The binder covers a surface of the BH0430 protein from Halalkalibacterium halodurans where helices meet loops and hydrophobic side chains lie beside polar and charged ones. It is a nanobody of 118 residues, and all three of its binding loops, CDR1, CDR2 and CDR3, reach the target.

Target sequence: MTTIIFDMDGTLFQTDSVLEGALEKTFDYLRQTDRWQGETPIEQYLAILGAPMHVVWETIMPSASHEERQVADQAFWDFLLEEIRLDHGKLYPNVGKTLEELYQLGYDLYVASNGFMRYLQAIVDHYGFTSYLKDIYGADRFETASKTELVAKLVRDYRIEGGVMVGDRSSDLTAGADAKLVTIGCLYGYGTKDELDSADVLVEDISEIRSIVSQRLENHQKR

Starting nanobody: ELQLVESGGGLVQAGGSLTVSCAASGRISSIDASGWSRQAPGKERELVAVISPFGNTIYADTVKGRFTISRDNAKNTLYLQMNSLKPEDTAMYYCAAFEGPISTPEYWGQGTQVTVSG

Backbone model:
């Protein structure tokens, strides 16, 4: 039985595809509830795209209190999930087909992500991946502090004796290597080629992993 | 895991300049946002400057025009150049790195003290 563990953001799902819409709806809500005046600060947000939302709120709402920023944050998360459910998000090319093929070939598929469970579940439900996945390990599901701890827990819980970790960031590669998994770096995601240098294999499209996984897991098990 | 170590703090006269730096043990990707915060005694930590994955910079109003954040990806080092320092800039300065907009892990250094006399 062969295991494949995927990251979500930058590997399966184009996270940035839902951020701007969620932000606009958030500020519509803030205006409607008299918590904001004027335009949505979209240009200011885009200038720091990539920062965590708590940093974003401090930057684009500098006069707001902590409590006011928490209202914005909660609204943003609600609208982010709505954007996904309204089909405003995007998968990377070939993701759906590749997951289906791997499932039909008998691979055990998992997600391990720094995203929160509610976010990951919304994506998986919307795109119909629920039946393909054995489980989803999100950052808030357990008392783990890193991707490495999360992947190690997944490997322990399911008694995984070999497999592949697929991701687009160095934290994915570190987590996979520490868990004794073969690592595949996704060049099409958010990480740079330099960031992904330590991967066992690099891919430019997720469809490439089917043959790589078959070949690499066979060779890994022989060791 | 990514480790961040600040250095370059110290005692400076009001009106002077100081550069603090933050060395990362791994790669600081151009995609990761990173920045500086500070905490004065008895006050909450406040954001000072952020540099986005795309090189855009944002500054707190209290330091705008006086401080410059920069990043050297080849050296995995983040800098904060502080000019025209004031006594109210006295604080512990912390660097941070983030793994994207909805990522949970944040990496923070232990801080470097900047004290502005006068």
């Amino acid at each position: 039985m062969t295991t494949i563990i995927f990251d979500m953001d930058g590997t399966l799902f184009q996270t940035d595809s839902v951020l701007e819409g969620a932000l606009e709806k958030t500020f519509d809500y803030l205006r409607q509830t008299d918590r904001w005046q004027g335009e949505t600060p979209i240009e200011q947000y885009l200038a720091i795209l990539g920062a965590p939302m708590h940093v974003v709120w401090e930057t684009i709402m500098p006069s707001a209190s902590h409590e006011e920023r928490q209202v914005a944050d909660q609204a943003f998360w609600d609208f982010l999930l709505e954007e996904i459910r309204l089909d405003h998000g995007k998968l990377y090319p070939n993701v759906g087909k590749t997951l289906e093929e791997l499932y039909q070939l008998g691979y055990d598929l998992y997600v391990a992500s720094n995203g929160f469970m509610r976010y990951l579940q919304a994506i998986v439900d919307h795109y119909g991946f629920t039946s393909y996945l054995k489980d989803i390990y999100g950052a808030d599901r357990f008392e783990t502090a890193s991707k490495t701890e999360l992947v190690a827990k997944l490997v322990r819980d399911y008694r995984i004796e070999g497999g592949v970790m697929v991701g687009d960031r160095s934290s994915d590669l570190t987590a996979g290597a520490d868990a004794k998994l073969v690592t595949i770096g996704c060049l099409y995601g958010y990480g740079t080629k330099d960031e992904l240098d330590s991967a066992d294999v690099l891919v430019e499209d997720i469809s490439e992993i089917r043959s790589i996984v078959s070949q690499r897991l066979e060779n890994h098990q022989k060791r | 895991e990514l480790q961040l170590v600040e250095s370059g703090g110290g005692l400076v006269q009001a009106g002077g300049s100081l550069t603090v730096s933050c060395a990362a043990s791994g790669r600081i990707s151009s995609i990761d946002a990173s920045g500086w915060s500070r905490q004065a005694p008895g006050k909450e930590r406040e954001l000072v400057a952020v540099i986005s994955p795309f090189g855009n910079t944002i500054y707190a109003d209290t330091v705008k025009g006086r401080f410059t954040i920069s990043r050297d990806n080849a050296k995995n080092t983040l800098y904060l150049q502080m000019n025209s320092l004031k006594p109210e800039d006295t604080a512990m300065y912390y660097c941070a790195a983030f793994e994207g907009p909805i990522s949970t892990p944040e990496y923070w250094g232990q801080g470097t003290q900047v004290t502005v006399s006068g």

Residues are numbered sequentially along each chain, without an antibody scheme. All structures and outcomes here are computed, not measured. Each variant is made from the current lead, initially the starting nanobody, and compared with it.

The binder's Ser103, in CDR3, only grazes target Asn114. What happens with tyrosine in place of Ser103?

Prediction: The substitution is tolerated, with no clear gain, so serine stays. The ring lies against target Trp77, Asn114, Gly115 and Tyr119, but added contact alone does not improve the design.

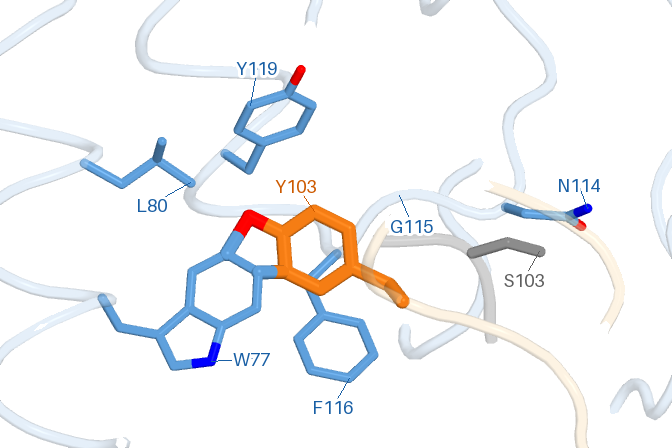
Tyrosine (orange) in place of Ser103 (gray), with target residues including Trp77, Asn114 and Tyr119 in blue. Dashes in these pictures mark polar contacts in a single prediction; some don't hold up in repeat predictions, and the text doesn't count them.

Next door, binder Ile102 rests against target Thr15, Trp77 and Tyr119. How does leucine in place of Ile102 fare?

Prediction: Leucine is favored by the calculation, and this variant becomes the current lead. It keeps those partners and adds target Leu19, Phe76 and Leu80. The two side chains are equal in size, so branching farther from the backbone probably fits this hydrophobic pocket better.

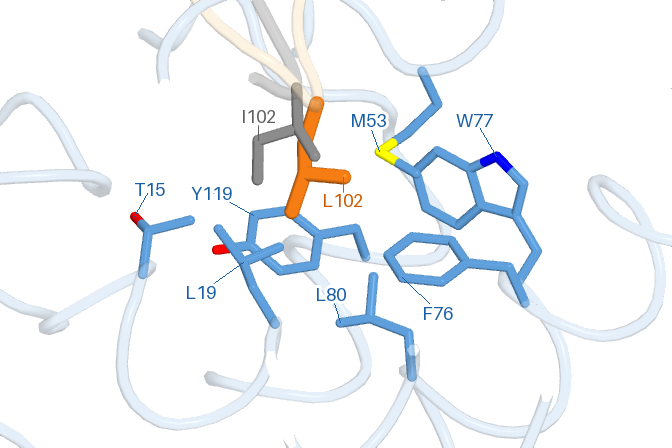
Leucine in place of Ile102, among target Leu19, Phe76, Trp77, Leu80 and Tyr119.

Gly100 in CDR3 shares a backbone-to-backbone hydrogen bond with target Gly50. What does alanine in place of Gly100 do?

Prediction: It is predicted to be damaging, and glycine stays. The hydrogen bond is lost, and alanine only brushes target Gly50, Ala51 and Arg169. Even a methyl group may hinder the close approach of the backbones.

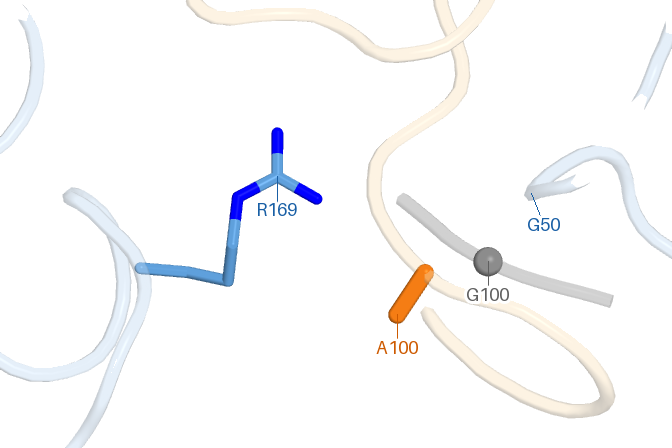
Alanine in place of Gly100, with target Gly50 and Arg169.

The ring of Phe98 in CDR3 sits on target Pro52 and Val55. What about tyrosine in place of Phe98?

Prediction: The calculation sees little difference, so phenylalanine remains. Tyrosine holds both contacts and adds target Ala51, suggesting that the shared ring does the work.

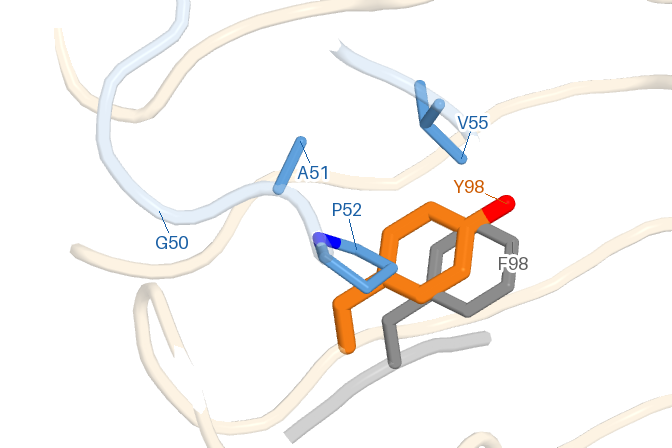
Tyrosine in place of Phe98, beside target Ala51, Pro52 and Val55.

In the current lead, binder Ser103 lightly touches target Asn114 and Gly115. What follows from glutamate in place of Ser103?

Prediction: Glutamate is tolerated but not carried forward. It leans on target Asn114 and approaches the like charges of target Asp7 and Asp9. Contacts also come and go elsewhere, and do not readily explain the unchanged standing.

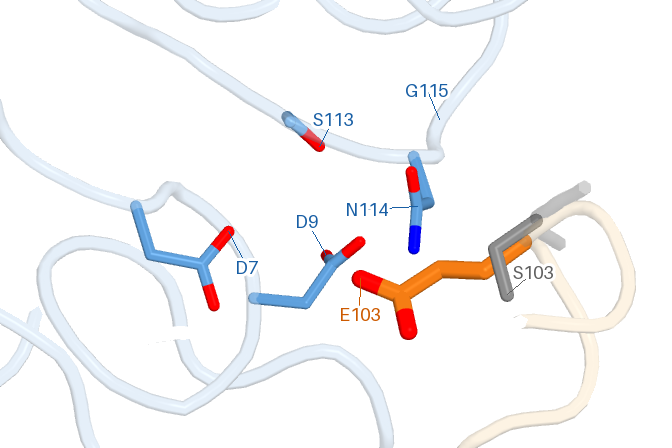
Glutamate in place of Ser103, near target Asp7, Asp9 and Asn114.

Pro101 in CDR3 lies against target Gly50, and its backbone hydrogen-bonds to that of target Met53. How does glycine in place of Pro101 compare?

Prediction: This variant is disfavored by the calculation, and proline stays. Glycine loses the hydrogen bond and only skims target Asp9, Gly50, Ala51 and Asn114. Proline's ring probably supplies both contact surface and a defined loop shape.

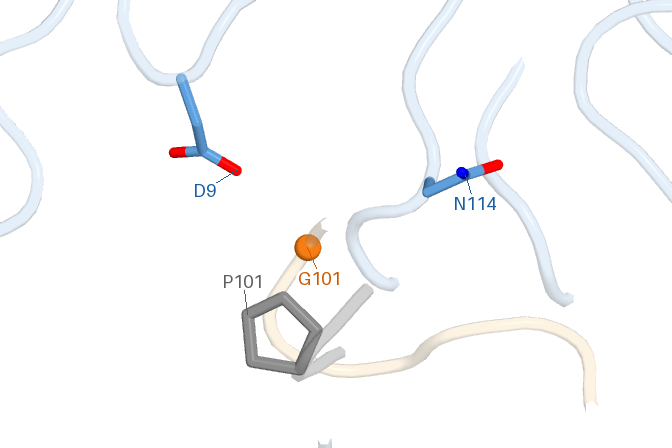
Glycine in place of Pro101, with target Asp9 and Asn114 and the old binder overlaid on the new pose.

Binder Phe98 covers target Pro52 and Val55, while binder Gly100 bonds to target Gly50. What comes of valine in place of Phe98 together with phenylalanine in place of Gly100?

Prediction: The pair is predicted to be damaging and is dropped. Valine retains only target Pro52. The new phenylalanine meets target Leu49, Gly50 and Tyr190, and its backbone bonds to target Arg169 instead of Gly50. Either substitution could be responsible.

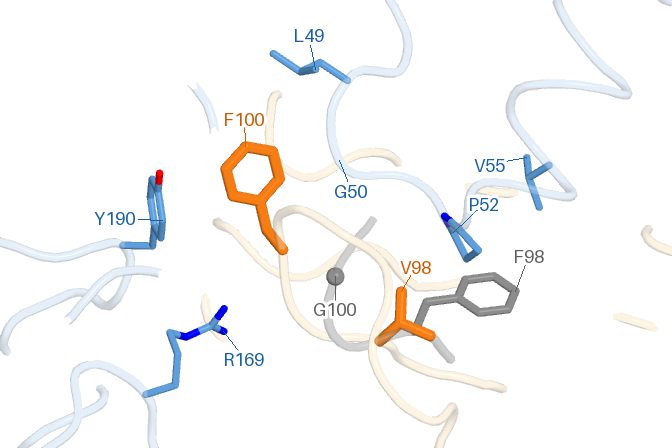
Valine in place of Phe98 and phenylalanine in place of Gly100, with target Gly50, Pro52, Val55, Arg169 and Tyr190.

What if valine in place of Phe98, the binder's contact with target Pro52 and Val55, is the only substitution?

Prediction: Alone it is also disfavored, so the current lead stands. Valine again reaches target Pro52 but not Val55, and seems too short to span the patch. This could account for the previous result, leaving the effect of phenylalanine at binder position 100 unresolved.

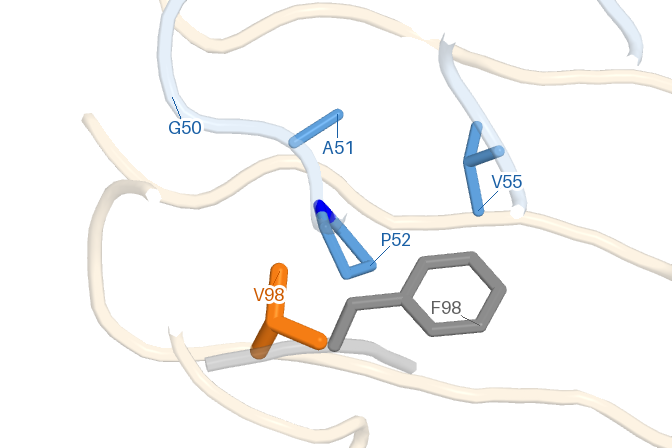
Valine in place of Phe98, with target Pro52 and Val55.

Over in CDR2, Ile58 contacts target Ile48 and Thr59. What is the effect of leucine in place of Ile58?

Prediction: The calculation disfavors it, and isoleucine stays. Leucine makes only glancing contact with target Val55, Glu58 and Thr59, and binder Glu106 loses its hold on target His54. This site may prefer a side chain branched at the beta carbon, next to the backbone.

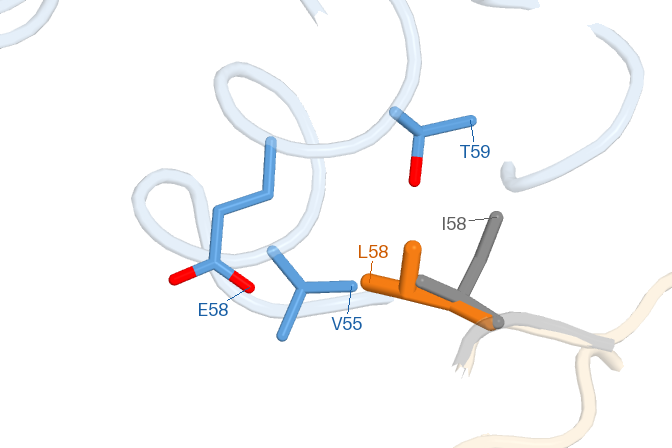
Leucine in place of Ile58, with target Val55, Glu58 and Thr59 and the old binder overlaid on the new pose.

Ser52 in CDR2 hydrogen-bonds to the backbone of target Ala47, and binder Ile58 rests on target Ile48 and Thr59. How do threonine in place of Ser52 and valine in place of Ile58 fare together?

Prediction: They are tolerated, without displacing the current lead. Threonine trades the hydrogen bond for contact with target Ile48. Valine keeps both of isoleucine's partners, consistent with a preference for beta branching.

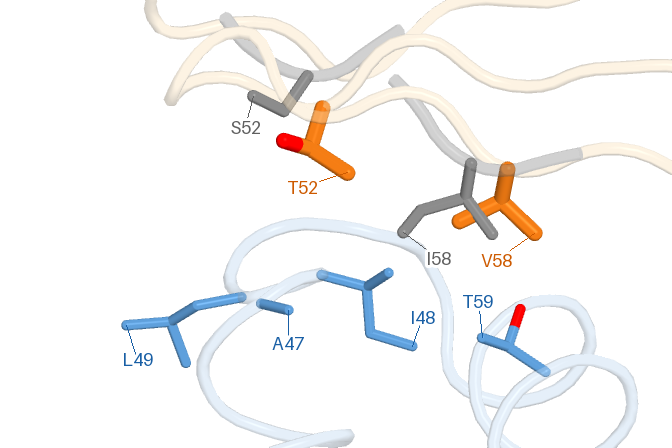
Threonine in place of Ser52 and valine in place of Ile58, with target Ala47, Ile48 and Thr59.

Back in CDR3, Pro105 leans on target Asn114. What happens with arginine in place of Pro105?

Prediction: Arginine is predicted to be advantageous and enters the current lead. It lies along target Asn114, Ala145 and Ser146, hydrogen-bonding to Asn114 and Thr144 and to the backbone of Thr144 and Ser146. Its length and multiple hydrogen-bond donors likely suit these polar loops.

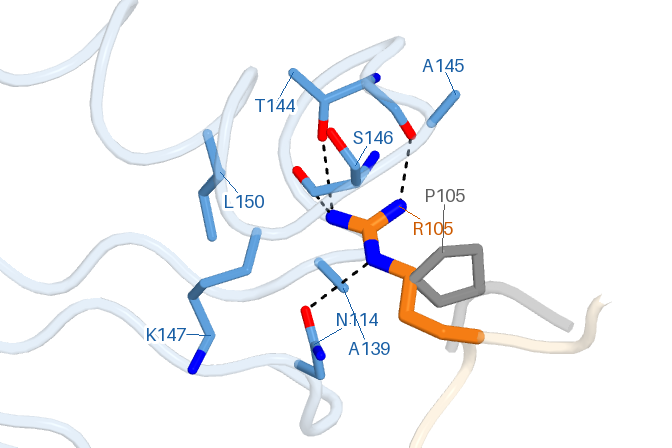
Arginine in place of Pro105, among target Asn114, Thr144, Ala145 and Ser146.

Binder Ser52 now only skirts target Ala47 and Leu49, while binder Ile58 contacts target Ala47, Ile48 and Thr59. What about leucine in place of Ser52 with arginine in place of Ile58?

Prediction: The combination is disfavored, and neither is kept. Both new side chains settle against target Ile48, but arginine lacks isoleucine's other contacts. Losing the compact branched residue may be the cost, though leucine could contribute.

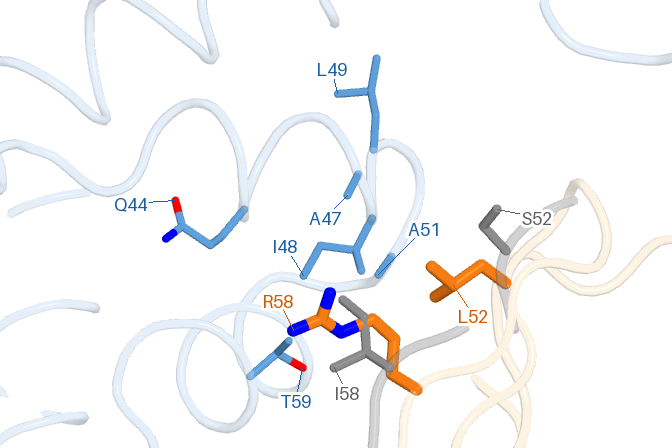
Leucine in place of Ser52 and arginine in place of Ile58, with target Ala47, Ile48 and Thr59.

Thr104 in CDR3 hydrogen-bonds to the backbone of target Asn114 and touches target Phe116 and Ala139. How does proline in place of Thr104 compare?

Prediction: The calculation favors proline, which is carried forward. It gives up the hydrogen bonds but keeps the other contacts and adds target Asp140, while binder Leu102 gains a backbone bond with target Phe116. Proline may stiffen the loop in a shape that fits.

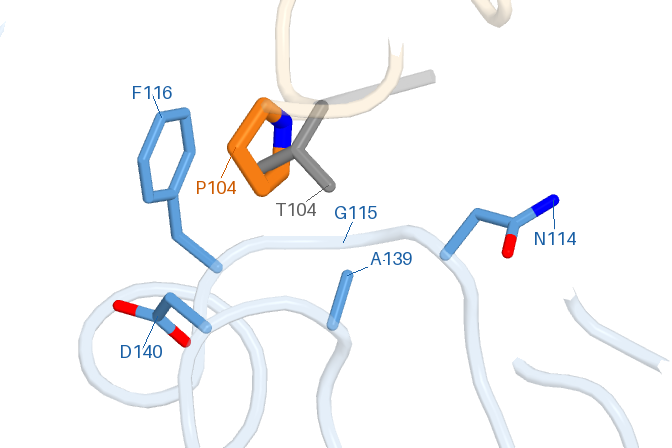
Proline in place of Thr104, beside target Phe116, Ala139 and Asp140.

In CDR1, Asp32 touches target Gly50 and forms a salt bridge with target Arg169. What does serine in place of Asp32 do?

Prediction: Serine is predicted to be tolerated, though aspartate stays. Contact with target Gly50 survives and the salt bridge disappears, suggesting that this charge pair adds little overall.

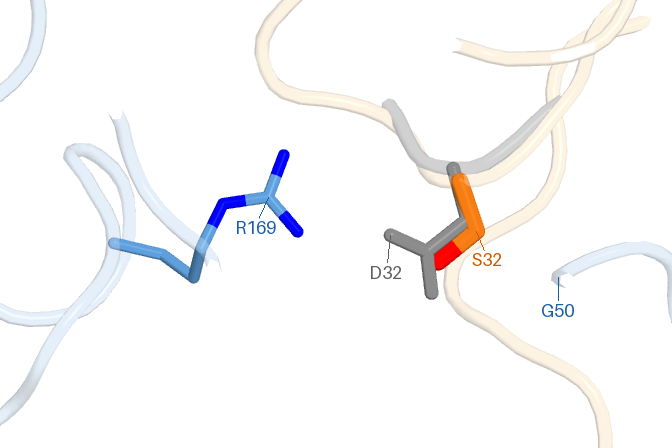
Serine in place of Asp32, with target Gly50 and Arg169.

Glu99 in CDR3 lies against target Asn114 and hydrogen-bonds to it. What follows from asparagine in place of Glu99?

Prediction: The result is about neutral, and glutamate remains. The shorter asparagine scarcely reaches target Asn114, so that interaction appears dispensable.

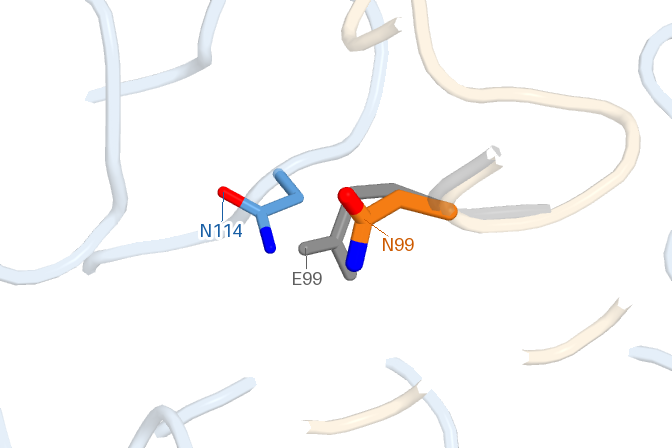
Asparagine in place of Glu99, with target Asn114.

Pro53 in CDR2 hardly meets target Leu49, and binder Ile58 sits against target Ile48 and Thr59. How do arginine in place of Pro53 and threonine in place of Ile58 fare?

Prediction: Together they are predicted to be advantageous, and both join the current lead. Arginine hydrogen-bonds to the backbone of target Tyr190 and lies against target Arg169 despite their like charges. Threonine, also beta-branched, preserves isoleucine's contacts. Neither is tested alone, so the gain belongs to the pair.

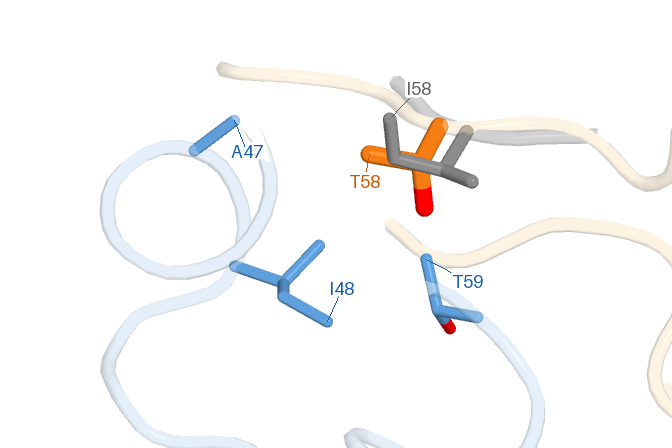
Threonine in place of Ile58, with target Ala47, Ile48 and Thr59.

Binder Glu99 now makes only faint contact with target Asn114. What happens with glutamine in place of Glu99?

Prediction: Glutamine is tolerated, leaving the current lead unchanged. Its contact with target Asn114 is just as faint, and the charge here seems to matter little.

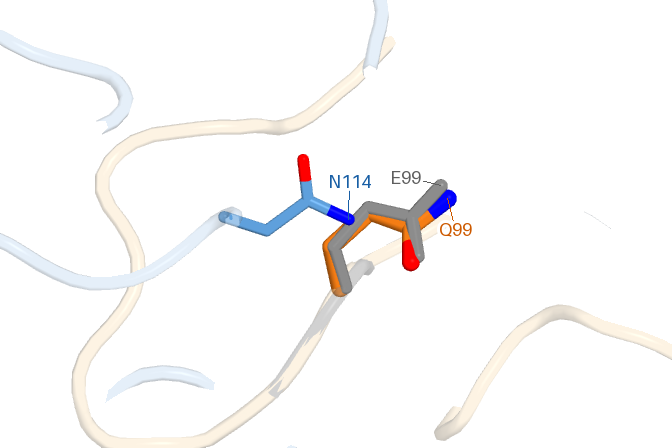
Glutamine in place of Glu99, with target Asn114.

The best design overall carries arginine in place of Pro53, threonine in place of Ile58, leucine in place of Ile102, proline in place of Thr104 and arginine in place of Pro105. The calculation favors it over the start by a wide margin and models its interface with confidence.

Final nanobody: ELQLVESGGGLVQAGGSLTVSCAASGRISSIDASGWSRQAPGKERELVAVISRFGNTTYADTVKGRFTISRDNAKNTLYLQMNSLKPEDTAMYYCAAFEGPLSPREYWGQGTQVTVSG

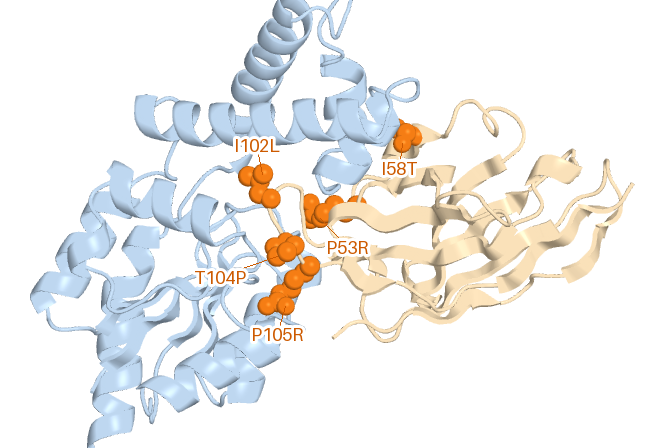
The final complex, with the target pale blue, the binder pale orange and side chains that differ from the start as orange spheres.

Against this target, the predictions favor an interface carried largely by CDR3. They prefer leucine at binder position 102, in the pocket around target Trp77, proline at binder position 104, and arginine at 105 to bond with the nearby polar loops. An aromatic ring at binder position 98 spans target Pro52 and Val55, while binder Gly100 and Pro101 hold the loop close to target Gly50. In CDR2, they favor a beta-branched residue at 58, with threonine there and arginine at 53 the best combination tried.

Binder positions 32, 99 and 103 accept the substitutions tried with little predicted effect. The calculations argue against alanine at 100, glycine at 101, shrinking the ring at 98 to valine, leucine at 58, and leucine at 52 paired with arginine at 58. Side-chain shape and loop geometry appear to count for more here than simply adding contacts.